Designing a minibinder for a Clostridium sigma-70 factor

The target is RNA polymerase factor sigma-70 from Clostridium, or possibly one domain of it. Sigma factors direct bacterial RNA polymerase to promoters.

Target sequence: MRIDENNFIENLKKKHPKALNYIVDTYGGLVNTIITNALKSIGDRGLIEECIDDVFIAVWENGYKFIGTRDNFKSWIAGISKYKAIDYFRKNSKRINTEIIDENISDKKDLEEEFINSLESKRLLKLIMTYEEPDKSIFIRKFLLGETSIEISKAIGMTISNINTRIFRGRQKIKKDFYGEKEVL

The starting design, a minibinder of 92 residues: SDKAREAMEKILAILRRIKEEGEFDSDLAIEIADDLATVADAMDAAGEPDPDLEEVIQQTLEFLYAVEGEELEDHLDELQRAIDALEEALNQ

Predicted starting complex, target first:
Amino acid sequence: MRIDENNFIENLKKKHPKALNYIVDTYGGLVNTIITNALKSIGDRGLIEECIDDVFIAVWENGYKFIGTRDNFKSWIAGISKYKAIDYFRKNSKRINTEIIDENISDKKDLEEEFINSLESKRLLKLIMTYEEPDKSIFIRKFLLGETSIEISKAIGMTISNINTRIFRGRQKIKKDFYGEKEVL
Amino acid sequence: SDKAREAMEKILAILRRIKEEGEFDSDLAIEIADDLATVADAMDAAGEPDPDLEEVIQQTLEFLYAVEGEELEDHLDELQRAIDALEEALNQ
């Protein structure tokens, strides 16, 4: 056994190709979960796979900068995943709006493959898009992309206290607006 | 600022009513959160930390999260800490 839990970080810093293979095998599930949760509302499997690949490219290119233990590495790759997902979501939210204009051409294929599972995600995105800034951006980052208040604070320049307040308020409003029509339970 | 003080007075009045009447619902949570956002916005606009406003925000949110989906009677300590933080900030 050449690369393991005790040496993969050191070998990543040395640009050893087997270190990346180990990281893909060990963290691929975590990365896939983060990216899929963030981008499934767009409804483009190829985009999800492309974003996952970009995460591991970034890990390869920036691994020499990593400082910490294995537990810190898990947090580090999760952060890269969220950051890439936000970039992809931003770019391709505009593409979703463009594809709505061309609805007649692609409608049947999209409906057949994603109709039931993507409907809830598209409803949530449509609801969040009705809110004013900064709440729209905060809610996308928190509720669709799973960012922490610290990450959101760094991204948009509001204090953590303000982010936390708006997240709580947003949770209550979204719960009422989104689930009040459907959730009888 | 005058807006932050007014918002804190509204929150304090609501929290005292909750304590006295023993009633809490999601409409009150949204109303408290709206006023709390005014406090947080005023703090951000000032551009520097304000420990009293930070405490108000922290203790009020802690109560709101603690009572969510729970019985009010199990979270009276959190409620009282939020009231105390607001009273302290308003006496400054």
């Amino acid at each position: 056994m050449r690369i393991d839990e005790n040496n993969f970080i050191e070998n990543l810093k040395k640009k050893h190709p087997k270190a990346l293979n180990y990281i893909v095998d060990t963290y691929g599930g975590l990365v896939n979960t983060i990216i899929t949760n963030a981008l499934k509302s767009i409804g483009d499997r190829g985009l999800i796979e492309e974003c996952i690949d970009d995460v591991f490219i970034a890990v390869w290119e920036n691994g020499y900068k990593f400082i910490g233990t294995r537990d810190n590495f898990k947090s580090w790759i999760a952060g890269i995943s969220k950051y890439k997902a936000i970039d992809y979501f931003r770019k391709n939210s505009k593409r979703i709006n463009t594809e709505i204009i061309d609805e007649n051409i692609s409608d049947k294929k999209d409906l057949e493959e994603e109709f039931i599972n993507s409907l809830e995600s598209k409803r949530l995105l449509k609801l969040i898009m009705t809110y004013e800034e900064p709440d729209k951006s905060i809610f996308i980052r928190k509720f669709l992309l799973g960012e922490t208040s610290i990450e959101i604070s760094k991204a948009i320049g509001m204090t953590i206290s303000n982010i936390n307040t708006r997240i709580f308020r947003g949770r209550q409003k979204i719960k009422k607006d989104f689930y009040g029509e459907k959730e009888v339970l | 600022s005058d807006k932050a003080r007014e918002a804190m007075e509204k929150i304090l009045a609501i929290l005292r009513r909750i304590k006295e009447e023993g009633e809490f619902d999601s409409d009150l949570a949204i109303e408290i959160a709206d006023d709390l956002a005014t406090v947080a916005d005023a703090m951000d606009a000032a551009g520097e930390p304000d420990p009293d406003l930070e405490e108000v925000i922290q203790q009020t949110l802690e109560f709101l999260y603690a009572v969510e989906g729970e019985e009010l009677e199990d979270h009276l300590d959190e409620l009282q800490r939020a009231i105390d933080a607001l009273e302290e900030a308003l006496n400054q």

The site lies near the target's C terminus, along a helix running from Ser161 to Lys176 and the loops on either side. Small polar residues line the start of this helix, Phe168 sits in the middle, and arginines and lysines crowd its later turns. The starting binder lays its second and third helices against this surface. All structures and binding effects here are computed with a model, and none is measured.

1. The first variant has glutamate in place of the binder's Ala42. Its predicted hold on the target is neither tighter nor looser. This position in the second helix makes no steady target contact with either side chain, so the new charge has no evident partner. The starting design remains the best design so far.

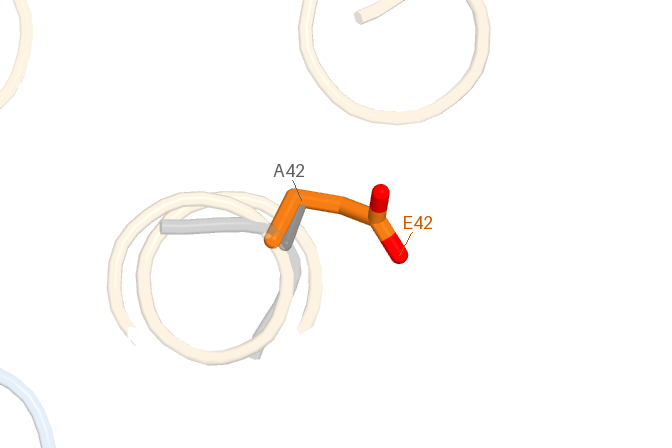
Glutamate in place of Ala42, with the old side chain gray and the new one orange; target residues, blue in these close-ups, are too distant to be drawn here. Throughout, dashed lines are the polar contacts of just the one model drawn; the discussion ignores those that don't recur across predictions.

2. Glutamine in place of the binder's Ser26 is a probable improvement in predicted binding. The serine, in the second helix, has no steady contact with the target, whereas glutamine hydrogen bonds to the target's Gln172, including its backbone. The longer side chain presumably carries a polar group across a gap that serine cannot span. Gln26 is carried forward.

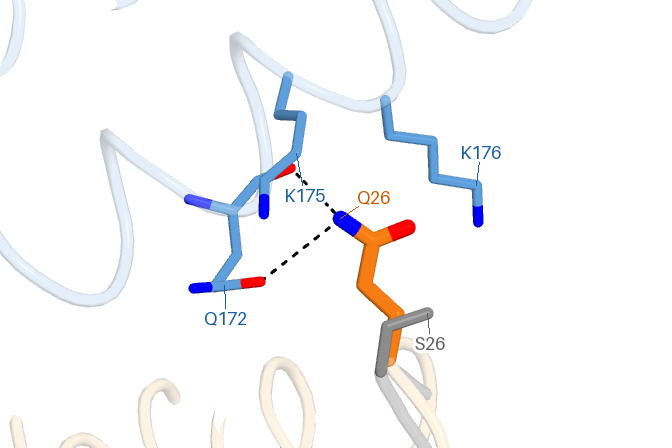
Glutamine in place of Ser26, with the target's Gln172, Lys175 and Lys176.

3. From what the model says, glutamine in place of the binder's Glu31 likely has no effect on binding. Neither residue engages the target steadily from this spot in the second helix. Removing a negative charge might seem costly against so basic a site, but this one has no salt bridge to lose. Glu31 stays.

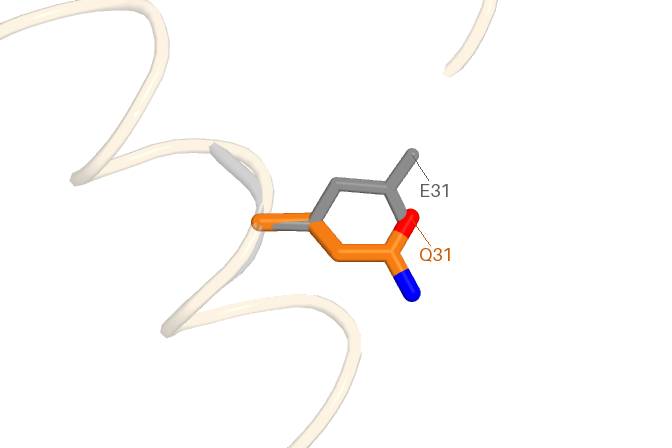
Glutamine in place of Glu31, with the old binder laid onto the new pose and no target residue near enough to draw.

4. In silico, glutamate in place of the binder's Asp44 should lower affinity. The aspartate, in the second helix, packs against the target's Thr159 and Asn162 and hydrogen bonds to both, as well as to the backbone of Thr159. Glutamate keeps these hydrogen bonds, while its packing shifts to Met158 and Thr159. The contacts alone do not explain the loss, though the extra methylene may make the same bonds harder to form without strain. Asp44 is retained.

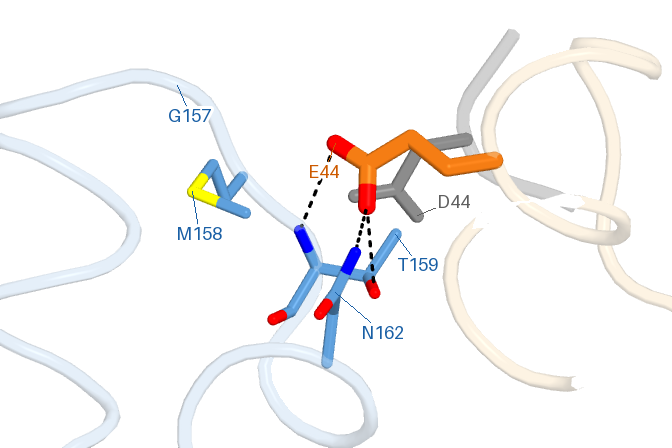
Glutamate in place of Asp44, with the target's Gly157, Met158, Thr159 and Asn162.

5. With arginine in place of the binder's Gln26, the predicted hold on the target is tighter. Arginine gives up the bond to the backbone of the target's Gln172 but still hydrogen bonds to that residue, and it now packs against Gln172, Lys175 and Lys176. This brings its positive charge close to that of Lys175. The added packing of a long side chain appears to outweigh the repulsion, and the Arg26 variant becomes the best design so far.

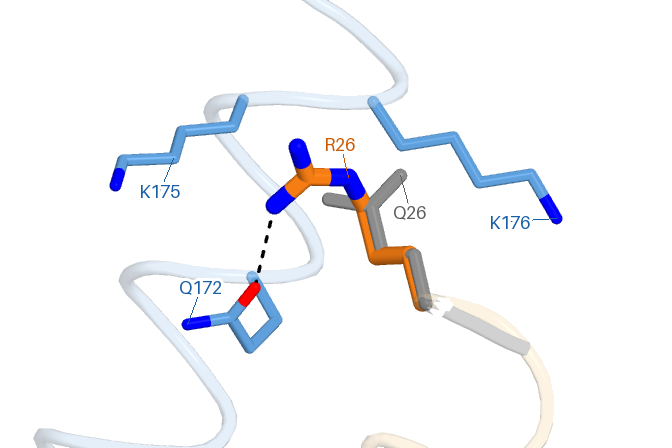
Arginine in place of Gln26, with the target's Gln172, Lys175 and Lys176.

6. Serine in place of the binder's Glu55 is probably a wash for predicted binding. The position is in the third helix and has no steady target contact before or after. Both residues are polar and can sit comfortably in water, so the interface has little reason to respond. The mutation is not kept.

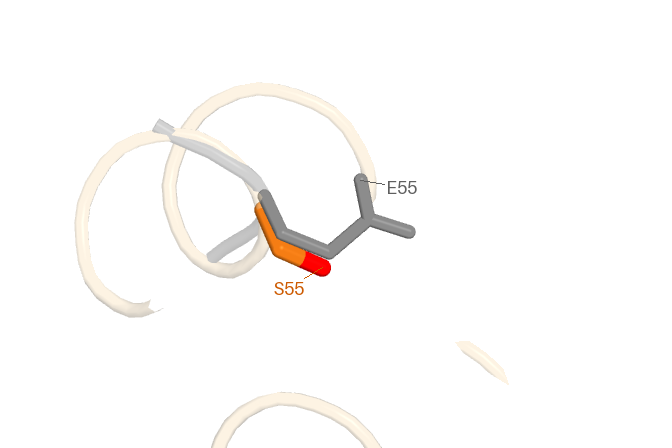
Serine in place of Glu55, with no target residue close enough to be drawn.

7. According to the model, isoleucine in place of the binder's Ala40 likely diminishes binding sharply. The alanine packs from the second helix against the target's Asn162. With isoleucine, the model cannot place the binder with any confidence, so there are no new contacts to interpret. A reasonable inference is that the helices approach closely here, leaving room for a methyl group but not a bulky branched chain. Ala40 stays.

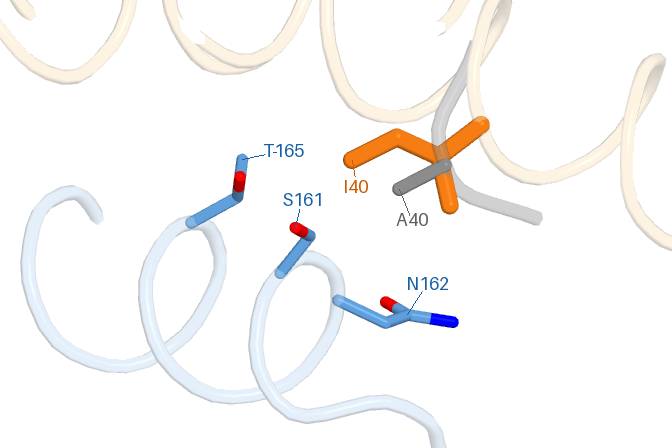
Isoleucine in place of Ala40, with the target's Ser161, Asn162 and Thr165.

8. In silico, threonine in place of the binder's Asp44 should lower affinity greatly. Where aspartate hydrogen bonds to the target's Thr159 and Asn162, threonine only grazes them. It is uncharged and branches near the backbone, and its hydroxyl probably cannot stand in for a carboxylate. Together with the glutamate variant, this suggests that the position needs both the right polar group and the right reach. Asp44 is kept.

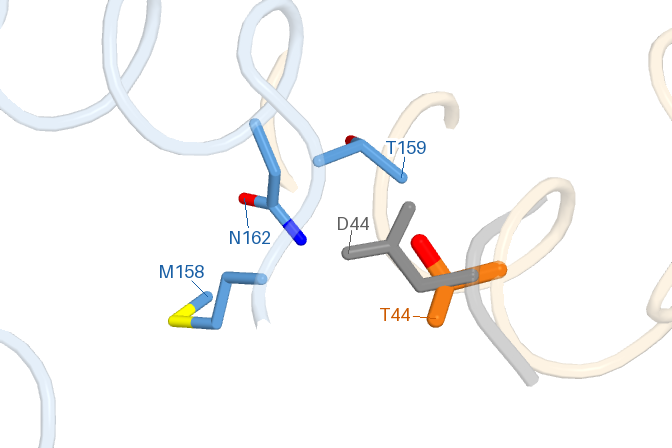
Threonine in place of Asp44, with the target's Met158, Thr159 and Asn162.

9. The next change is lysine in place of the binder's Ala33, and the predicted hold is far looser. Alanine in this part of the second helix nestles against the target's Phe168 and Arg169. The lysine variant yields no reliable arrangement of the two proteins. Crowding is a plausible cause, perhaps compounded by a positive charge beside Arg169. The design keeps Ala33.

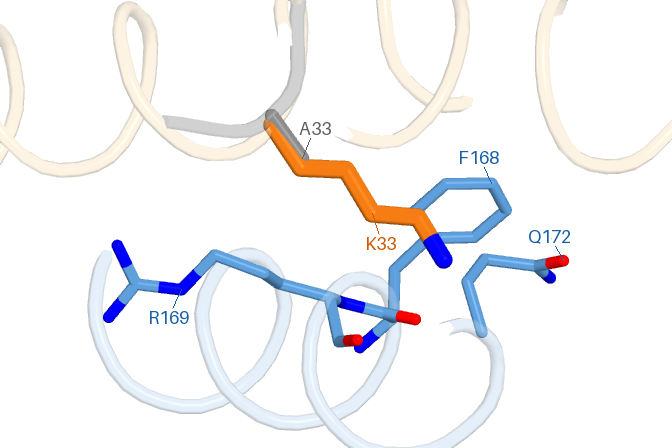
Lysine in place of Ala33, with the variant laid onto the earlier design's pose beside the target's Phe168, Arg169 and Gln172.

10. Valine in place of the binder's Ala37 and glutamate in place of its Tyr65 are together a probable improvement in predicted binding. In the second helix, alanine hardly reaches the target's Thr165 and Arg169, while valine packs against both and against Arg166. In the third helix, glutamate rests on the target's Phe168, as tyrosine does. Valine may fill spare room, and glutamate may suit the basic surroundings, but their contributions cannot be separated. Both are carried forward. In this design's modelled complex, the binder's Arg26 and several other residues also touch the target's C-terminal tail.

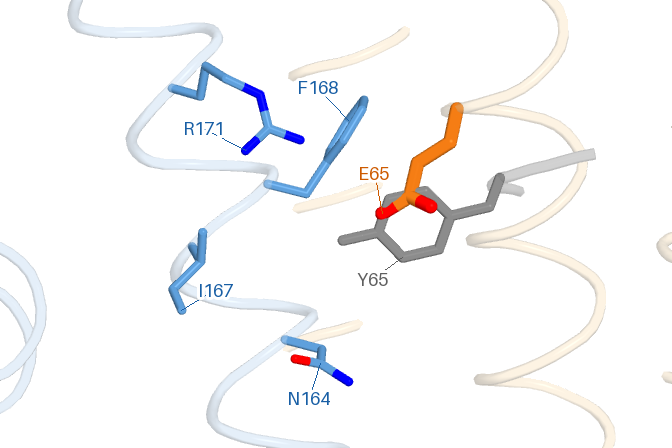
Glutamate in place of Tyr65, with the target's Asn164, Ile167, Phe168 and Arg171.

11. From what the model says, valine in place of the binder's Phe24, combined with asparagine in place of its Asp44, likely diminishes binding. At position 24, in a loop, either side chain packs against the target's Leu185. Asparagine, although nearly the shape of aspartate, loses the hydrogen bonds to the target's Thr159 and Asn162 and makes only marginal contact. That makes position 44 the likelier cause, though the pairing prevents a firm assignment. Neither mutation is kept.

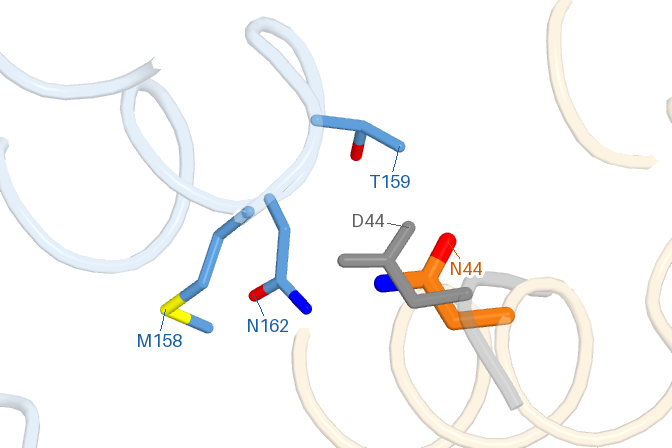
Asparagine in place of Asp44, with the target's Met158, Thr159 and Asn162.

12. In silico, tyrosine in place of the binder's Met43 should lower affinity. Methionine, in the second helix, just brushes the target's Thr159 and Ser161, and tyrosine packs more fully on Thr159. At the other end of the site, however, the backbone hydrogen bond between the binder's Arg26 and the target's Glu183 disappears. The ring may shift how the binder sits, so that a local gain costs a distant contact. Met43 stays.

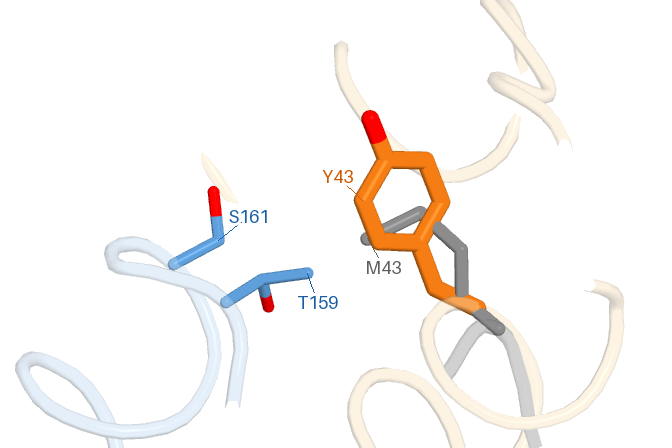
Tyrosine in place of Met43, with the target's Thr159 and Ser161.

13. With glutamate in place of the binder's Arg26, the predicted hold is looser. In the best design so far, this arginine lies along the target's Gln172, Lys175 and Lys176 and also engages the tail, with a salt bridge to Glu181, a backbone hydrogen bond to Glu183 and packing on Leu185. Glutamate trades all this for a salt bridge with Lys175, and the binder's Phe24, Ala29 and Glu68 lose Leu185 too. Matching the nearest charge seems to be worth less than reaching both helix and tail. Arg26 is retained.

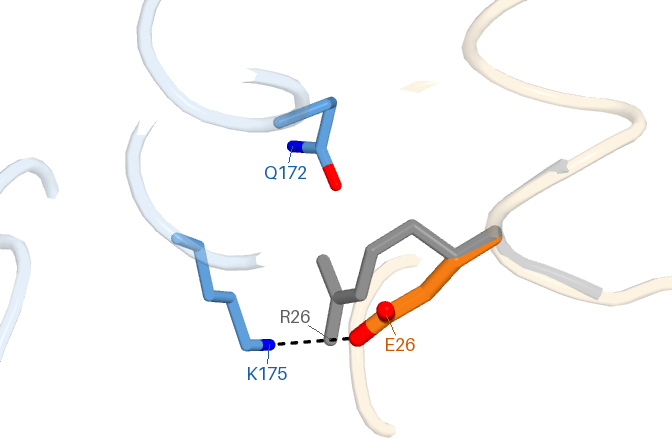
Glutamate in place of Arg26, with the old binder laid onto the new pose beside the target's Gln172 and Lys175.

14. Valine in place of the binder's Ile30, along with lysine in place of its Leu64, is a probable and severe impairment of predicted binding. Ile30, in the second helix, packs on the target's Gln172 and Lys173, and Leu64, in the third, packs on Phe168. The variant has no dependable modelled pose. Valine shortens one hydrophobic contact and lysine brings a charge into another, so either or both could be responsible. Both original residues stay.

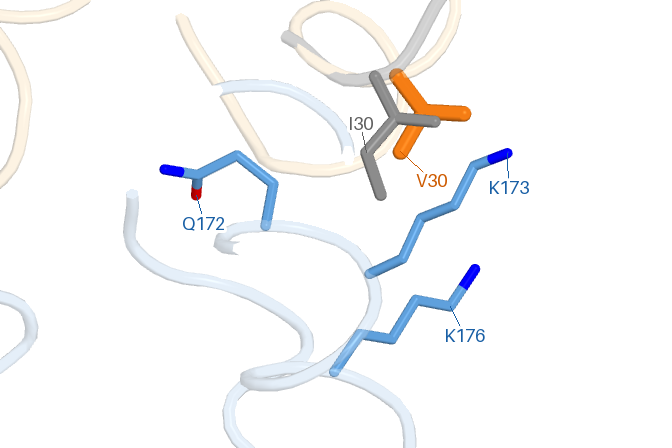
Valine in place of Ile30, with the variant laid onto the earlier design's pose beside the target's Gln172, Lys173 and Lys176.

15. The model indicates that valine in place of the binder's Glu65, with lysine in place of its Glu68, likely diminishes binding greatly. Glu65 packs on the target's Phe168, while Glu68, in the following loop, hydrogen bonds to Gln172, forms a salt bridge with Lys175 and touches Leu185. The variant docks differently, with Val65 on the target's Ile116 and Lys68 on its Leu145. Removing acidic groups and adding a basic one plausibly spoils the match to the positive helix, although neither mutation can be blamed alone. Both glutamates remain.

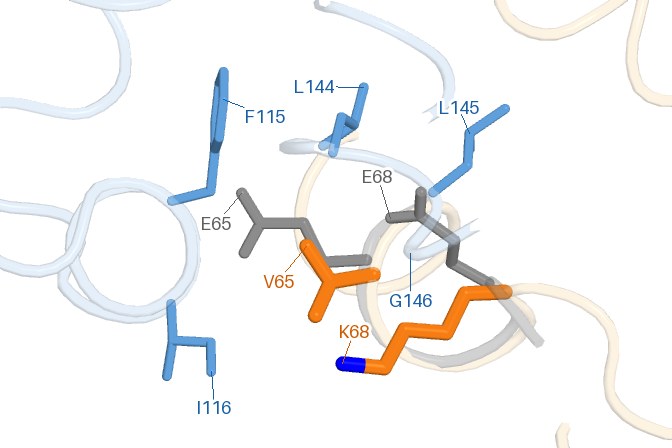
Lysine in place of Glu68 and valine in place of Glu65, with the old binder laid onto the new pose beside the target's Phe115, Ile116, Leu144, Leu145 and Gly146.

16. In silico, glutamine in place of the binder's Ala33 should lower affinity greatly. As with lysine here, the alanine's fit against the target's Phe168 and Arg169 gives way to a complex the model cannot settle on. Glutamine is neutral, so charge repulsion cannot account for both results. The simpler inference is that a long polar side chain does not fit. Ala33 is kept.

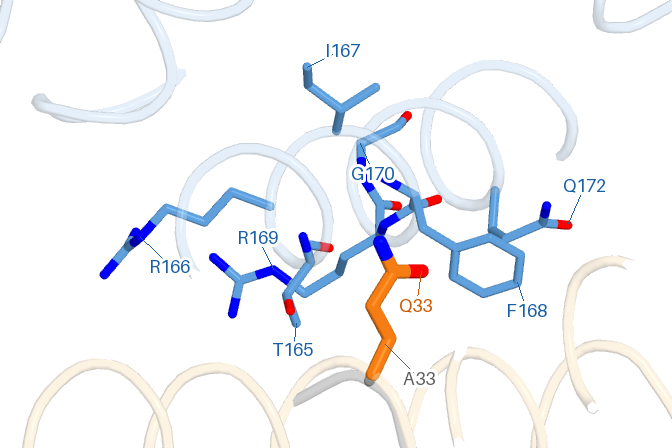
Glutamine in place of Ala33, with the variant laid onto the earlier design's pose beside the target's Thr165 through Gly170 and Gln172.

17. With leucine in place of the binder's Phe24, the predicted hold is neither tighter nor looser. Phenylalanine packs on the target's Leu185, whereas leucine has no steady target contact. This peripheral contact therefore seems dispensable, which supports, without proving, the suspicion that Asn44 causes the loss in variant 11. Phe24 stays.

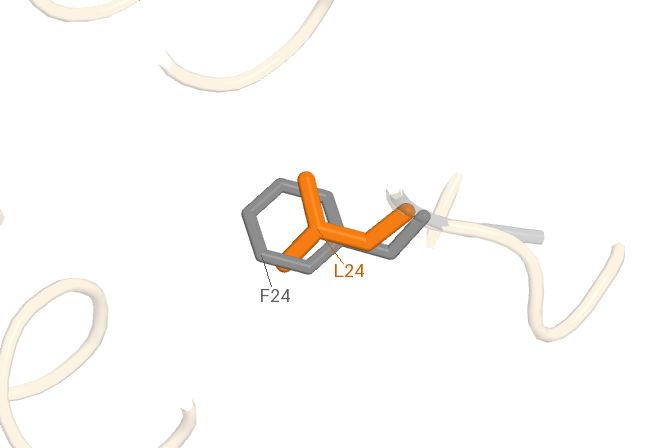
Leucine in place of Phe24, with the old binder laid onto the new pose and no target residue near enough to draw.

The best design overall is variant 10, which has arginine in place of Ser26, valine in place of Ala37 and glutamate in place of Tyr65. It is predicted to bind far better than the starting design, and the model is confident about its interface.

Final sequence: SDKAREAMEKILAILRRIKEEGEFDRDLAIEIADDLVTVADAMDAAGEPDPDLEEVIQQTLEFLEAVEGEELEDHLDELQRAIDALEEALNQ

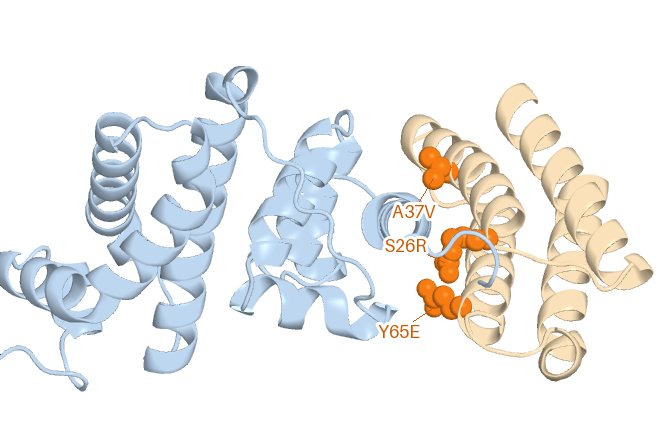
The whole final complex, with the target pale blue, the binder pale orange and the side chains that differ from the start shown as orange spheres.

For this target, the predictions favor a close-fitting nonpolar face with polar anchors at each end. On the binder, positions 33 and 40 are best left as alanine, facing the target's Phe168 and Arg169 and its Asn162, respectively. Position 37 accommodates valine, though its benefit is seen only alongside Glu65. The binder's Ile30, Leu36, Ile57, Leu61 and Leu64 complete the packing, with the last two resting on the target's Phe168.

At one end, the predictions favor aspartate at binder position 44, bonded to the target's Thr159 and Asn162. At the other, they favor arginine at position 26, long enough to lie along the target's helix and reach Glu181 in the tail. In between, the binder's Asp27, Asp34, Asp41 and Glu68 pair with the target's lysines and arginines, although none of these acids is tested alone.

The predictions argue against larger side chains at binder positions 33 and 40, tyrosine at 43, substitutes for Asp44 and an acid at 26. They also disfavor the paired mutations that disturb the packing at 30 and 64 or remove the acids at 65 and 68. The mutations tried at 31, 42 and 55, which have no steady target contact, make no appreciable predicted difference, and neither does leucine at 24.